# Fitting an antibody to an arginine-rich toxin surface

Arginine poses a double problem for a binder: its tip is positively charged, while its stem is hydrocarbon. The target here, a toxin from Gammaproteobacteria, presents many arginines on its helices, alongside acidic and hydrophobic residues and a short strand. Every structure and binding outcome below is a computer prediction, with nothing measured.

Target sequence: MRFNVSREALEDLRAIGRYTQKIWGAAQRRKYLNGLDERFRFLATNPLISPLRAEFSPPVRIHHHDSHLIVYLVEDTHITIIRVLHGSMDIEAHLDN

Starting antibody Fv: VH: EVQLVESGGGLVQPGGSLRLSCAASGFTLKKYKMSWVRQAPGKGLEWVSVIESKTDTYYADSVKGRFTISRHNSKNTLYLQMNSLRAEDTAVYYCARDRGDPDVWGQGTTVTVSS VL: DIVMTQSPSFLSASVGDRVTITCRASQGIIFLLAWYQQKPGKAPKLLIYAASYLESGVPSRFSGSGSGTEFTLTISSLQPEDFATYYCQQFFDFSPLTFGQGTKLEIK

Structure prediction before any mutation:
Amino acid sequence: MRFNVSREALEDLRAIGRYTQKIWGAAQRRKYLNGLDERFRFLATNPLISPLRAEFSPPVRIHHHDSHLIVYLVEDTHITIIRVLHGSMDIEAHLDN
Amino acid sequence: EVQLVESGGGLVQPGGSLRLSCAASGFTLKKYKMSWVRQAPGKGLEWVSVIESKTDTYYADSVKGRFTISRHNSKNTLYLQMNSLRAEDTAVYYCARDRGDPDVWGQGTTVTVSS
Amino acid sequence: DIVMTQSPSFLSASVGDRVTITCRASQGIIFLLAWYQQKPGKAPKLLIYAASYLESGVPSRFSGSGSGTEFTLTISSLQPEDFATYYCQQFFDFSPLTFGQGTKLEIK
Repeated sequence: MRFNVSREALEDLRAIGRYTQKIWGAAQRRKYLNGLDERFRFLATNPLISPLRAEFSPPVRIHHHDSHLIVYLVEDTHITIIRVLHGSMDIEAHLDN
Repeated sequence: EVQLVESGGGLVQPGGSLRLSCAASGFTLKKYKMSWVRQAPGKGLEWVSVIESKTDTYYADSVKGRFTISRHNSKNTLYLQMNSLRAEDTAVYYCARDRGDPDVWGQGTTVTVSS
Repeated sequence: DIVMTQSPSFLSASVGDRVTITCRASQGIIFLLAWYQQKPGKAPKLLIYAASYLESGVPSRFSGSGSGTEFTLTISSLQPEDFATYYCQQFFDFSPLTFGQGTKLEIK
């Protein structure tokens, strides 16, 4: 199973990359973004590893990766990475849109 | 309709300054990240700067310390303050709405740095 | 710096042809690549984001593929309005963000 990235998740990744580079430099940014890409591939291979969180609208699956939450959906032929949020963010506020 | 219109370009001597403006219409500028991209005559595209928030600004190494990106939210306008201009800064300057990638572009304003 | 190298730099083709343009990154950029179209005297227009996703309003004859260091833009059946210069850009490294040198697609 493959992964797709939503437009919103792409924006999240760009912001993560810019912030990481500003605070910790290019090497840490490269390491962290590569780690997220590998985690997306892992989730595509193991799509049901995180439980469905029906309390959210729409219902989503949430996977912790270091200081971020990967919010995703399982679809017929792929998963869709919906958002990549910092662990301190209000998940509901960022998903209700 | 979403539009971006740049202004403020012109001819300036090396060491001079210019301030570029980019007026946004059809969307609220502060809700989006905004970029400047330039294109020297007969050359390809070069990213210049992006503003993500009042305190989150980023610059290409070639302009860092000389250029300042800013915005005025009530005027719905993006700015690029360019100081200590050099001949290699000669280009058409585009502003763009940045949704991870620049998706809406203005038509550009020309800056020429020449003695 | 991540150097983006496009191939070919110039391409002549006829209406109806299938055209492929390649972009190579000097180091891995995962899927953080975009493709732009630019016509003379006009601003660039975003075609493809995240290596393979079609921007809204872009004809389906355009497609993108690739990950890591090798990426392609394909036009399945060339139309008269597709003669332009095409650029790739990486968004993986911000010091600096870099574009490819461009591929000029000309009418044969």

Numbering runs sequentially along each chain. Antibody residues are marked VH or VL, and unmarked residues belong to the toxin. Each design is built on and compared with the incumbent, the best design so far.

## VL Phe31 to Leu

VL Phe31 lies against Phe3, Val5, Leu13, Asp37 and Phe40. Does leucine here make the antibody stick better?

No, predicted binding is far worse. The model finds no reliable way to dock this design. Leucine is hydrophobic too, but probably cannot fill this largely nonpolar patch as a flat ring does.

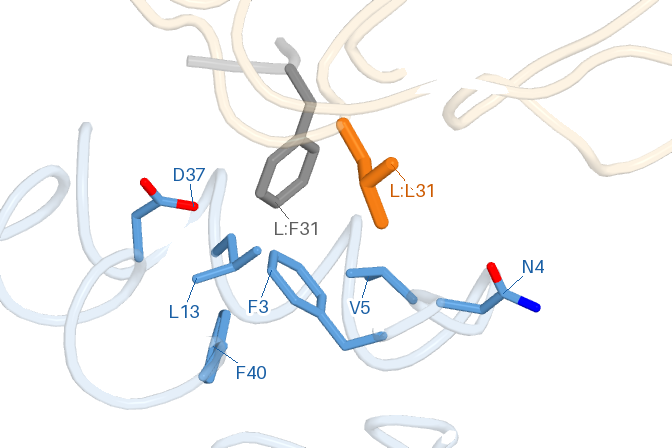
VL Phe31 to Leu near Phe3, Val5, Leu13 and Phe40, with the old side chain gray, the new one orange and target residues blue. Here and below, any dashes link polar atoms that lie close in one sampled model; the discussion ignores those that don't recur across predictions.

## VL Phe31 to Tyr and VL Phe94 to Trp

VL Phe94, in CDR-L3, touches Arg14, Gly17 and Arg18. With tryptophan there and tyrosine in the patch around VL Phe31, is the antibody less sticky?

Yes, much less, by prediction. VL Tyr31 hydrogen-bonds to Asp37 but loses Leu13 and Phe40, while VL Trp94 loses Gly17. The hydroxyl may keep the ring from settling, though this pair alone cannot assign blame.

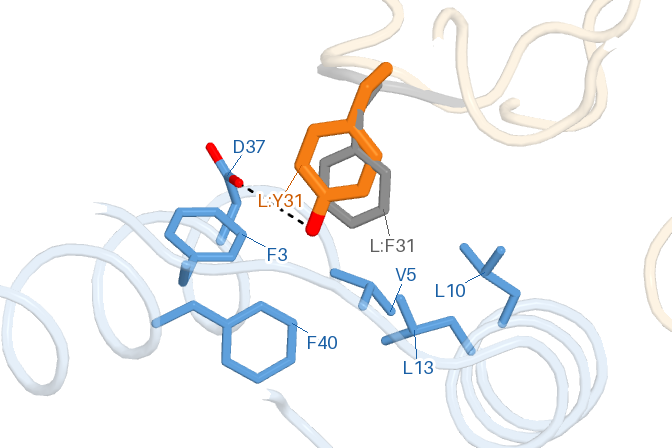
VL Phe31 to Tyr, with Phe3, Leu13, Asp37 and Phe40.

## VL Phe92 to Tyr

VL Phe92 rests against Arg29, Arg30 and Leu33, and its backbone hydrogen-bonds to Arg29. Would ordering the tyrosine version give a better binder?

No, it is predicted to be equivalent. The ring stays on Arg30 and Leu33, adding hydrogen bonds to Asn34 and the Arg30 backbone. These may only repay the cost of shedding water.

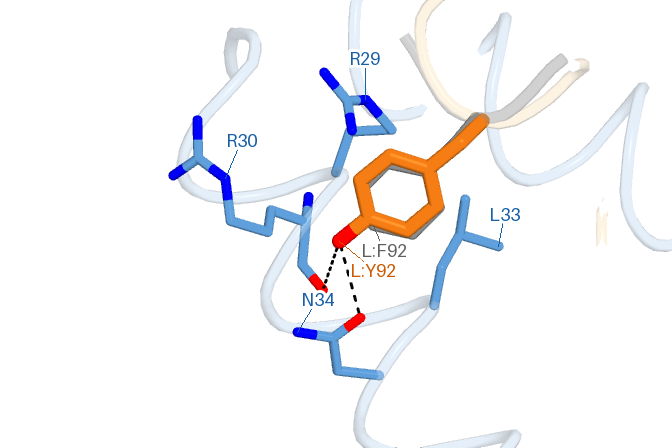
VL Phe92 to Tyr, with Arg30, Leu33 and Asn34.

## VL Asp93 to Ser

VL Asp93 forms a salt bridge with Arg29. Serine instead: keep or toss?

Either, as computed binding is about the same, so the incumbent stays. Serine only grazes Arg29, suggesting that the bridge contributes little.

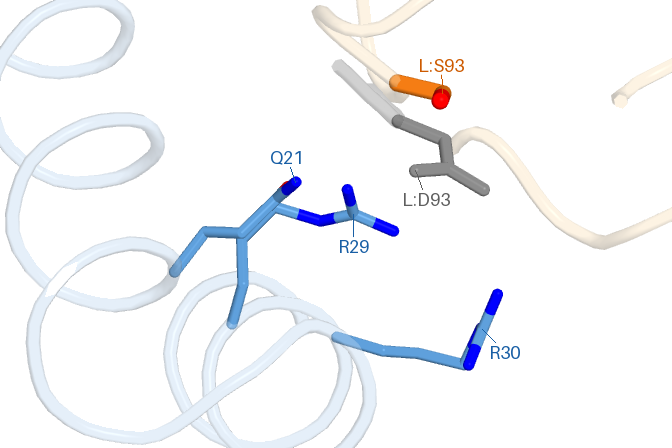
VL Asp93 to Ser, with Arg29.

## VL Phe94 to Tyr

What happens to affinity when VL Phe94, lying along Arg14, Gly17 and Arg18, becomes tyrosine?

Predicted affinity holds steady. Tyrosine hydrogen-bonds to both arginines but leaves Gly17, and VL Phe92 loses its packing against Arg29. Gains and losses plausibly cancel.

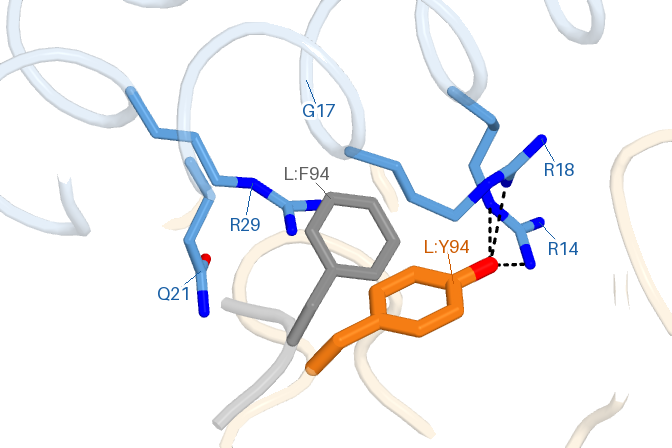
VL Phe94 to Tyr, with Arg14, Gly17 and Arg18.

## VL Phe92 to Asp

What would you anticipate from replacing VL Phe92, the ring against Arg29, Arg30 and Leu33, with aspartate?

The model gives a steep decline. Aspartate forms a salt bridge with Arg29, but the packing and backbone hydrogen bond disappear. Charge seems a poor substitute for a ring covering leucine and arginine stems.

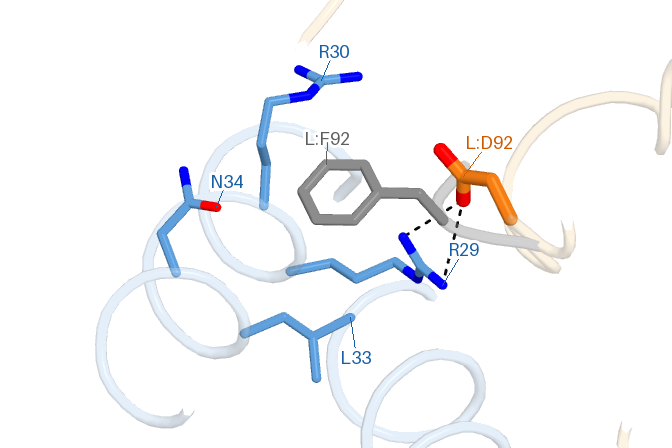
VL Phe92 to Asp, with Arg29, Arg30 and Leu33.

## VL Phe94 to Trp

Does tryptophan alone improve on VL Phe94 and its contacts with Arg14, Gly17 and Arg18?

No, predicted binding stays roughly where it was. The larger ring trades Arg14 for Arg29. That tolerance points to VL Tyr31 as the likely problem in the earlier pair.

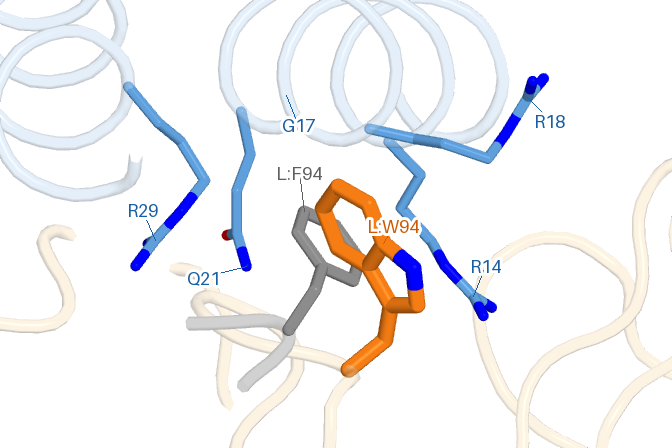
VL Phe94 to Trp, with Arg14, Arg18 and Arg29.

## VL Glu55 to Gln and VL Phe92 to Tyr

VL Glu55 pairs with Arg7, and VL Phe92 covers Arg29, Arg30 and Leu33. Do glutamine and tyrosine, respectively, make the antibody less sticky?

No, it is modelled as equally sticky. Tyrosine repeats its earlier contacts, while glutamine hardly reaches Arg7. This salt bridge also looks dispensable.

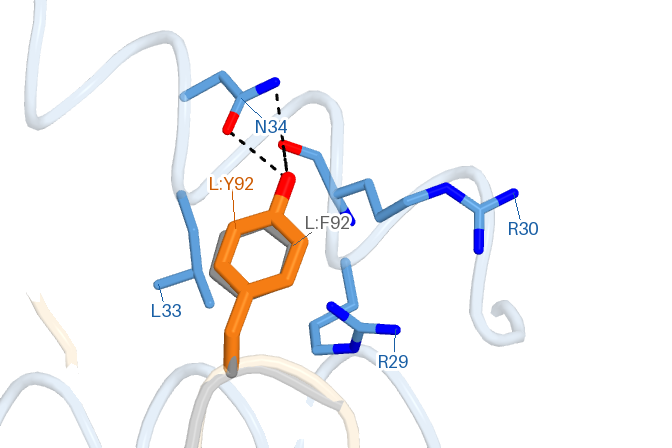
VL Phe92 to Tyr, with Arg29, Arg30, Leu33 and Asn34.

## VH Glu52 to Trp

VH Glu52, in CDR-H2, lies against Arg18 and forms a salt bridge with it. Would tryptophan give a better binder?

Yes, a better one by prediction, and it becomes the incumbent. Tryptophan spreads across Arg14, Ala15 and Arg18, while VH Asp56 takes over the bridge. VL Phe94 withdraws from Arg14 and Gly17. The broad ring probably adds packing while Arg18 keeps a charged partner.

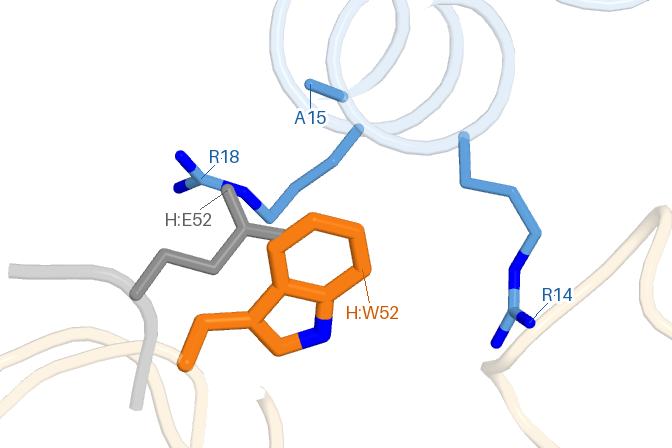
VH Glu52 to Trp, with Arg14, Ala15 and Arg18.

## VL Phe94 to Thr

VL Phe94 now touches Arg18 and Gln21. Threonine instead: keep or toss?

Keep; predicted binding improves, making this the incumbent. Threonine hydrogen-bonds to Gln21, and VH Asp101 gains a salt bridge with Arg7. With VH Trp52 covering this helix, a small polar residue may fit more comfortably than another ring.

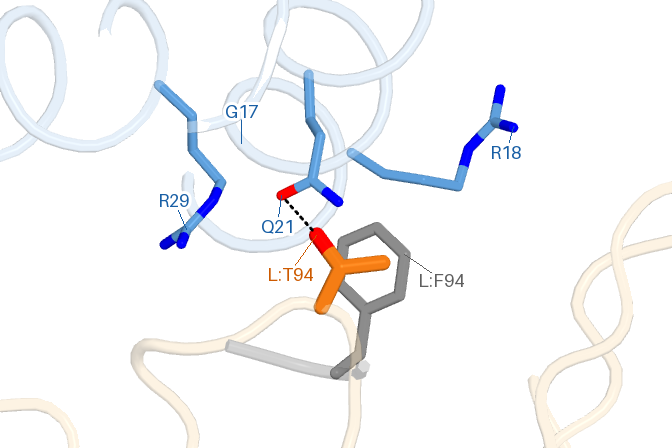
VL Phe94 to Thr, with Arg18 and Gln21.

## VL Ser52 to Gly and VL Phe92 to Asp

VL Ser52 has no lasting target contact, while VL Phe92 lies on Arg30 and Leu33 and bonds to Arg29 through its backbone. What happens to affinity with glycine and aspartate, respectively?

Computed affinity falls sharply. Glycine makes no lasting contact either, and aspartate again swaps packing for a bridge to Arg29. Its earlier result makes it the likely cause.

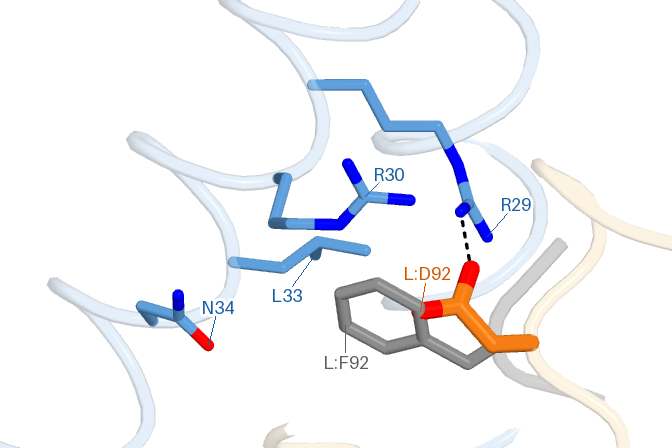
VL Phe92 to Asp, with Arg29, Arg30 and Leu33.

## VH Asp56 to Thr and VL Tyr53 to Gln

VH Asp56 bridges to Arg18, and VL Tyr53 just brushes Asn4 and Val5. What would you anticipate from threonine and glutamine, respectively?

An improvement is predicted, and both mutations enter the incumbent. Threonine touches Arg18 and hydrogen-bonds to it. Glutamine settles against Asn4 and Val5, bonding to the Val5 backbone. A flexible amide plausibly suits this strand, but neither mutation can be credited separately.

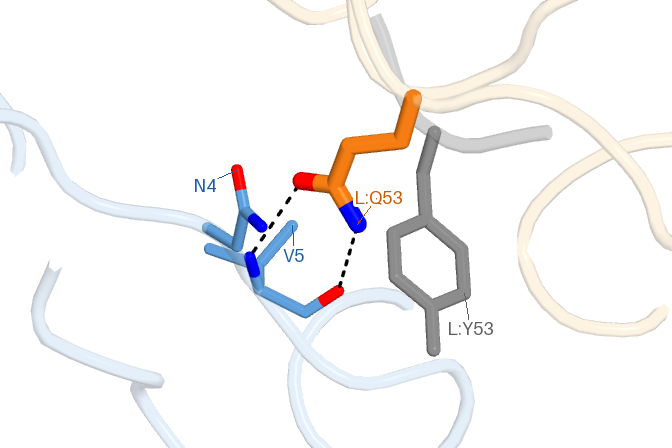
VL Tyr53 to Gln, with Asn4 and Val5.

## VL Ile30 to Phe and VL Phe92 to Lys

VL Ile30 contacts Leu33, Asn34 and Asp37, next to VL Phe92 on Arg29, Arg30 and Leu33. Do phenylalanine and lysine, respectively, make the antibody stick better?

No, predicted binding is far worse, and no dependable docking emerges. Phenylalanine may crowd the helix, or lysine may repel the arginines; the pair leaves this open.

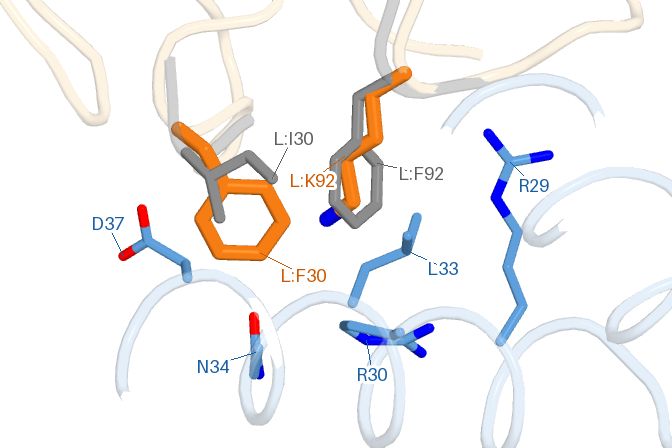
VL Ile30 to Phe and VL Phe92 to Lys, with Arg29, Arg30, Leu33 and Asp37.

## VL Glu55 to Gln

VL Glu55 still forms its salt bridge with Arg7. Does glutamine alone make the antibody less sticky?

No, it is expected to be about as sticky. Glutamine hydrogen-bonds to Arg7, so a neutral partner apparently suffices.

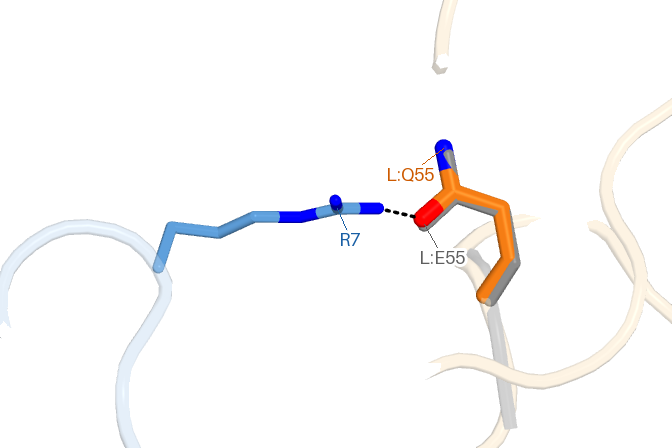
VL Glu55 to Gln, with Arg7.

## VH Asp103 to Trp and VL Gln53 to Thr

VH Asp103 only skims Arg7, while VL Gln53 holds Asn4 and Val5. Would ordering tryptophan and threonine, respectively, give a better binder?

No, the prediction is a much worse one. Tryptophan finds no stable contact, threonine scarcely meets the strand, and VH Thr56 loses Arg18. Threonine may be too short, or tryptophan may disturb CDR-H3.

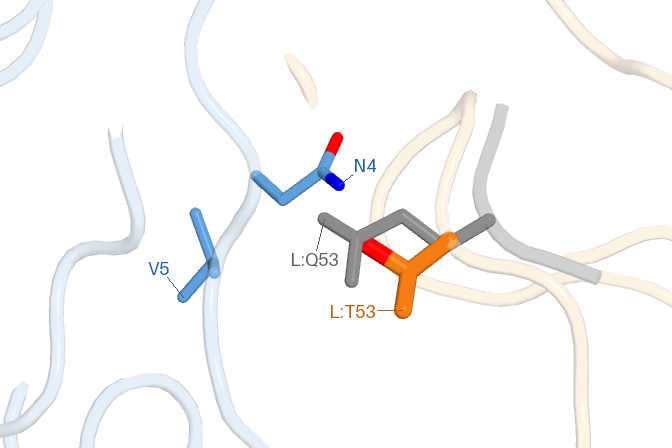
VL Gln53 to Thr, with Asn4 and Val5.

## VH Arg99 to Ser and VH Asp103 to Ser

VH Arg99 bridges to Glu8, lies against Arg7 and bonds to it through its backbone; VH Asp103 skims Arg7. Serine at both: keep or toss?

Either; predicted binding is essentially unaffected, so the incumbent stays. Both serines make only faint contact. Removing a positive charge near Arg7 might offset the losses, but the contacts do not settle it.

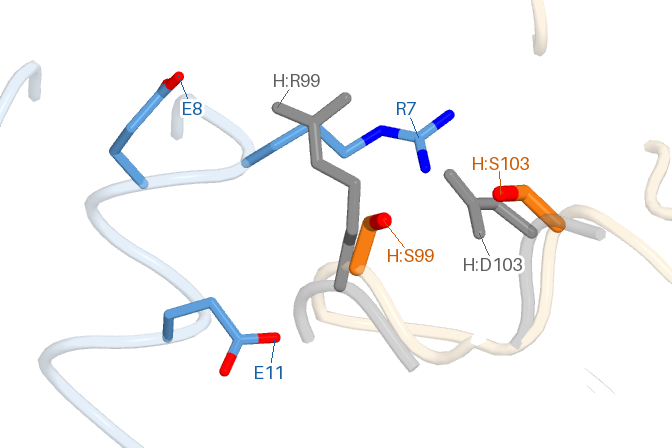
VH Arg99 to Ser and VH Asp103 to Ser, with Arg7, Glu8 and Glu11.

## VH Asp98 to Glu

VH Asp98 forms a salt bridge with Arg14. What happens to affinity with the longer glutamate?

Modelled affinity holds steady. The bridge survives, and VH Lys33 gains one with Glu11, while VH Asp101 loses its bridge to Arg7. The rearrangement seems to be an even trade.

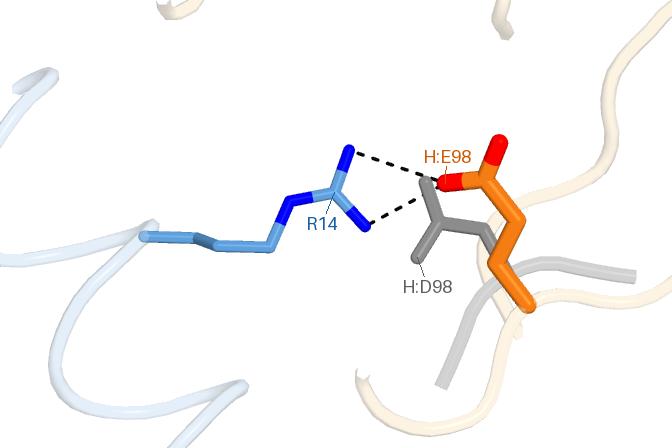
VH Asp98 to Glu, with Arg14.

## What this target wants from a binder

The best design carries VH Glu52 to Trp, VH Asp56 to Thr, VL Tyr53 to Gln and VL Phe94 to Thr. It is predicted to bind far better than the start, with a confidently modelled interface.

Final sequence: VH: EVQLVESGGGLVQPGGSLRLSCAASGFTLKKYKMSWVRQAPGKGLEWVSVIWSKTTTYYADSVKGRFTISRHNSKNTLYLQMNSLRAEDTAVYYCARDRGDPDVWGQGTTVTVSS VL: DIVMTQSPSFLSASVGDRVTITCRASQGIIFLLAWYQQKPGKAPKLLIYAASQLESGVPSRFSGSGSGTEFTLTISSLQPEDFATYYCQQFFDTSPLTFGQGTKLEIK

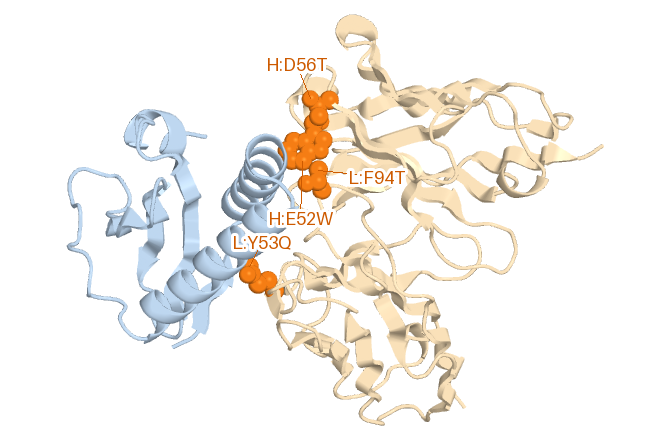
The final complex, with the target pale blue, the antibody pale orange and the side chains that differ from the start as orange spheres.

The predictions favor aromatic rings at three positions: phenylalanine at VL 31 in the patch around Phe3, Leu13 and Phe40; phenylalanine or tyrosine at VL 92 over Arg30 and Leu33; and tryptophan at VH 52 across Arg14, Ala15 and Arg18. Around these they favor neutral polar side chains: threonine at VL 94 and, tested only as a pair, glutamine at VL 53 by the strand with threonine at VH 56 by Arg18.

They disfavor leucine, and probably tyrosine, at VL 31, and aspartate at VL 92. Salt bridges from VL 55, VL 93 and VH 99 appear expendable. On this arginine-rich surface, the predictions argue against giving up a well-seated ring for an opposite charge.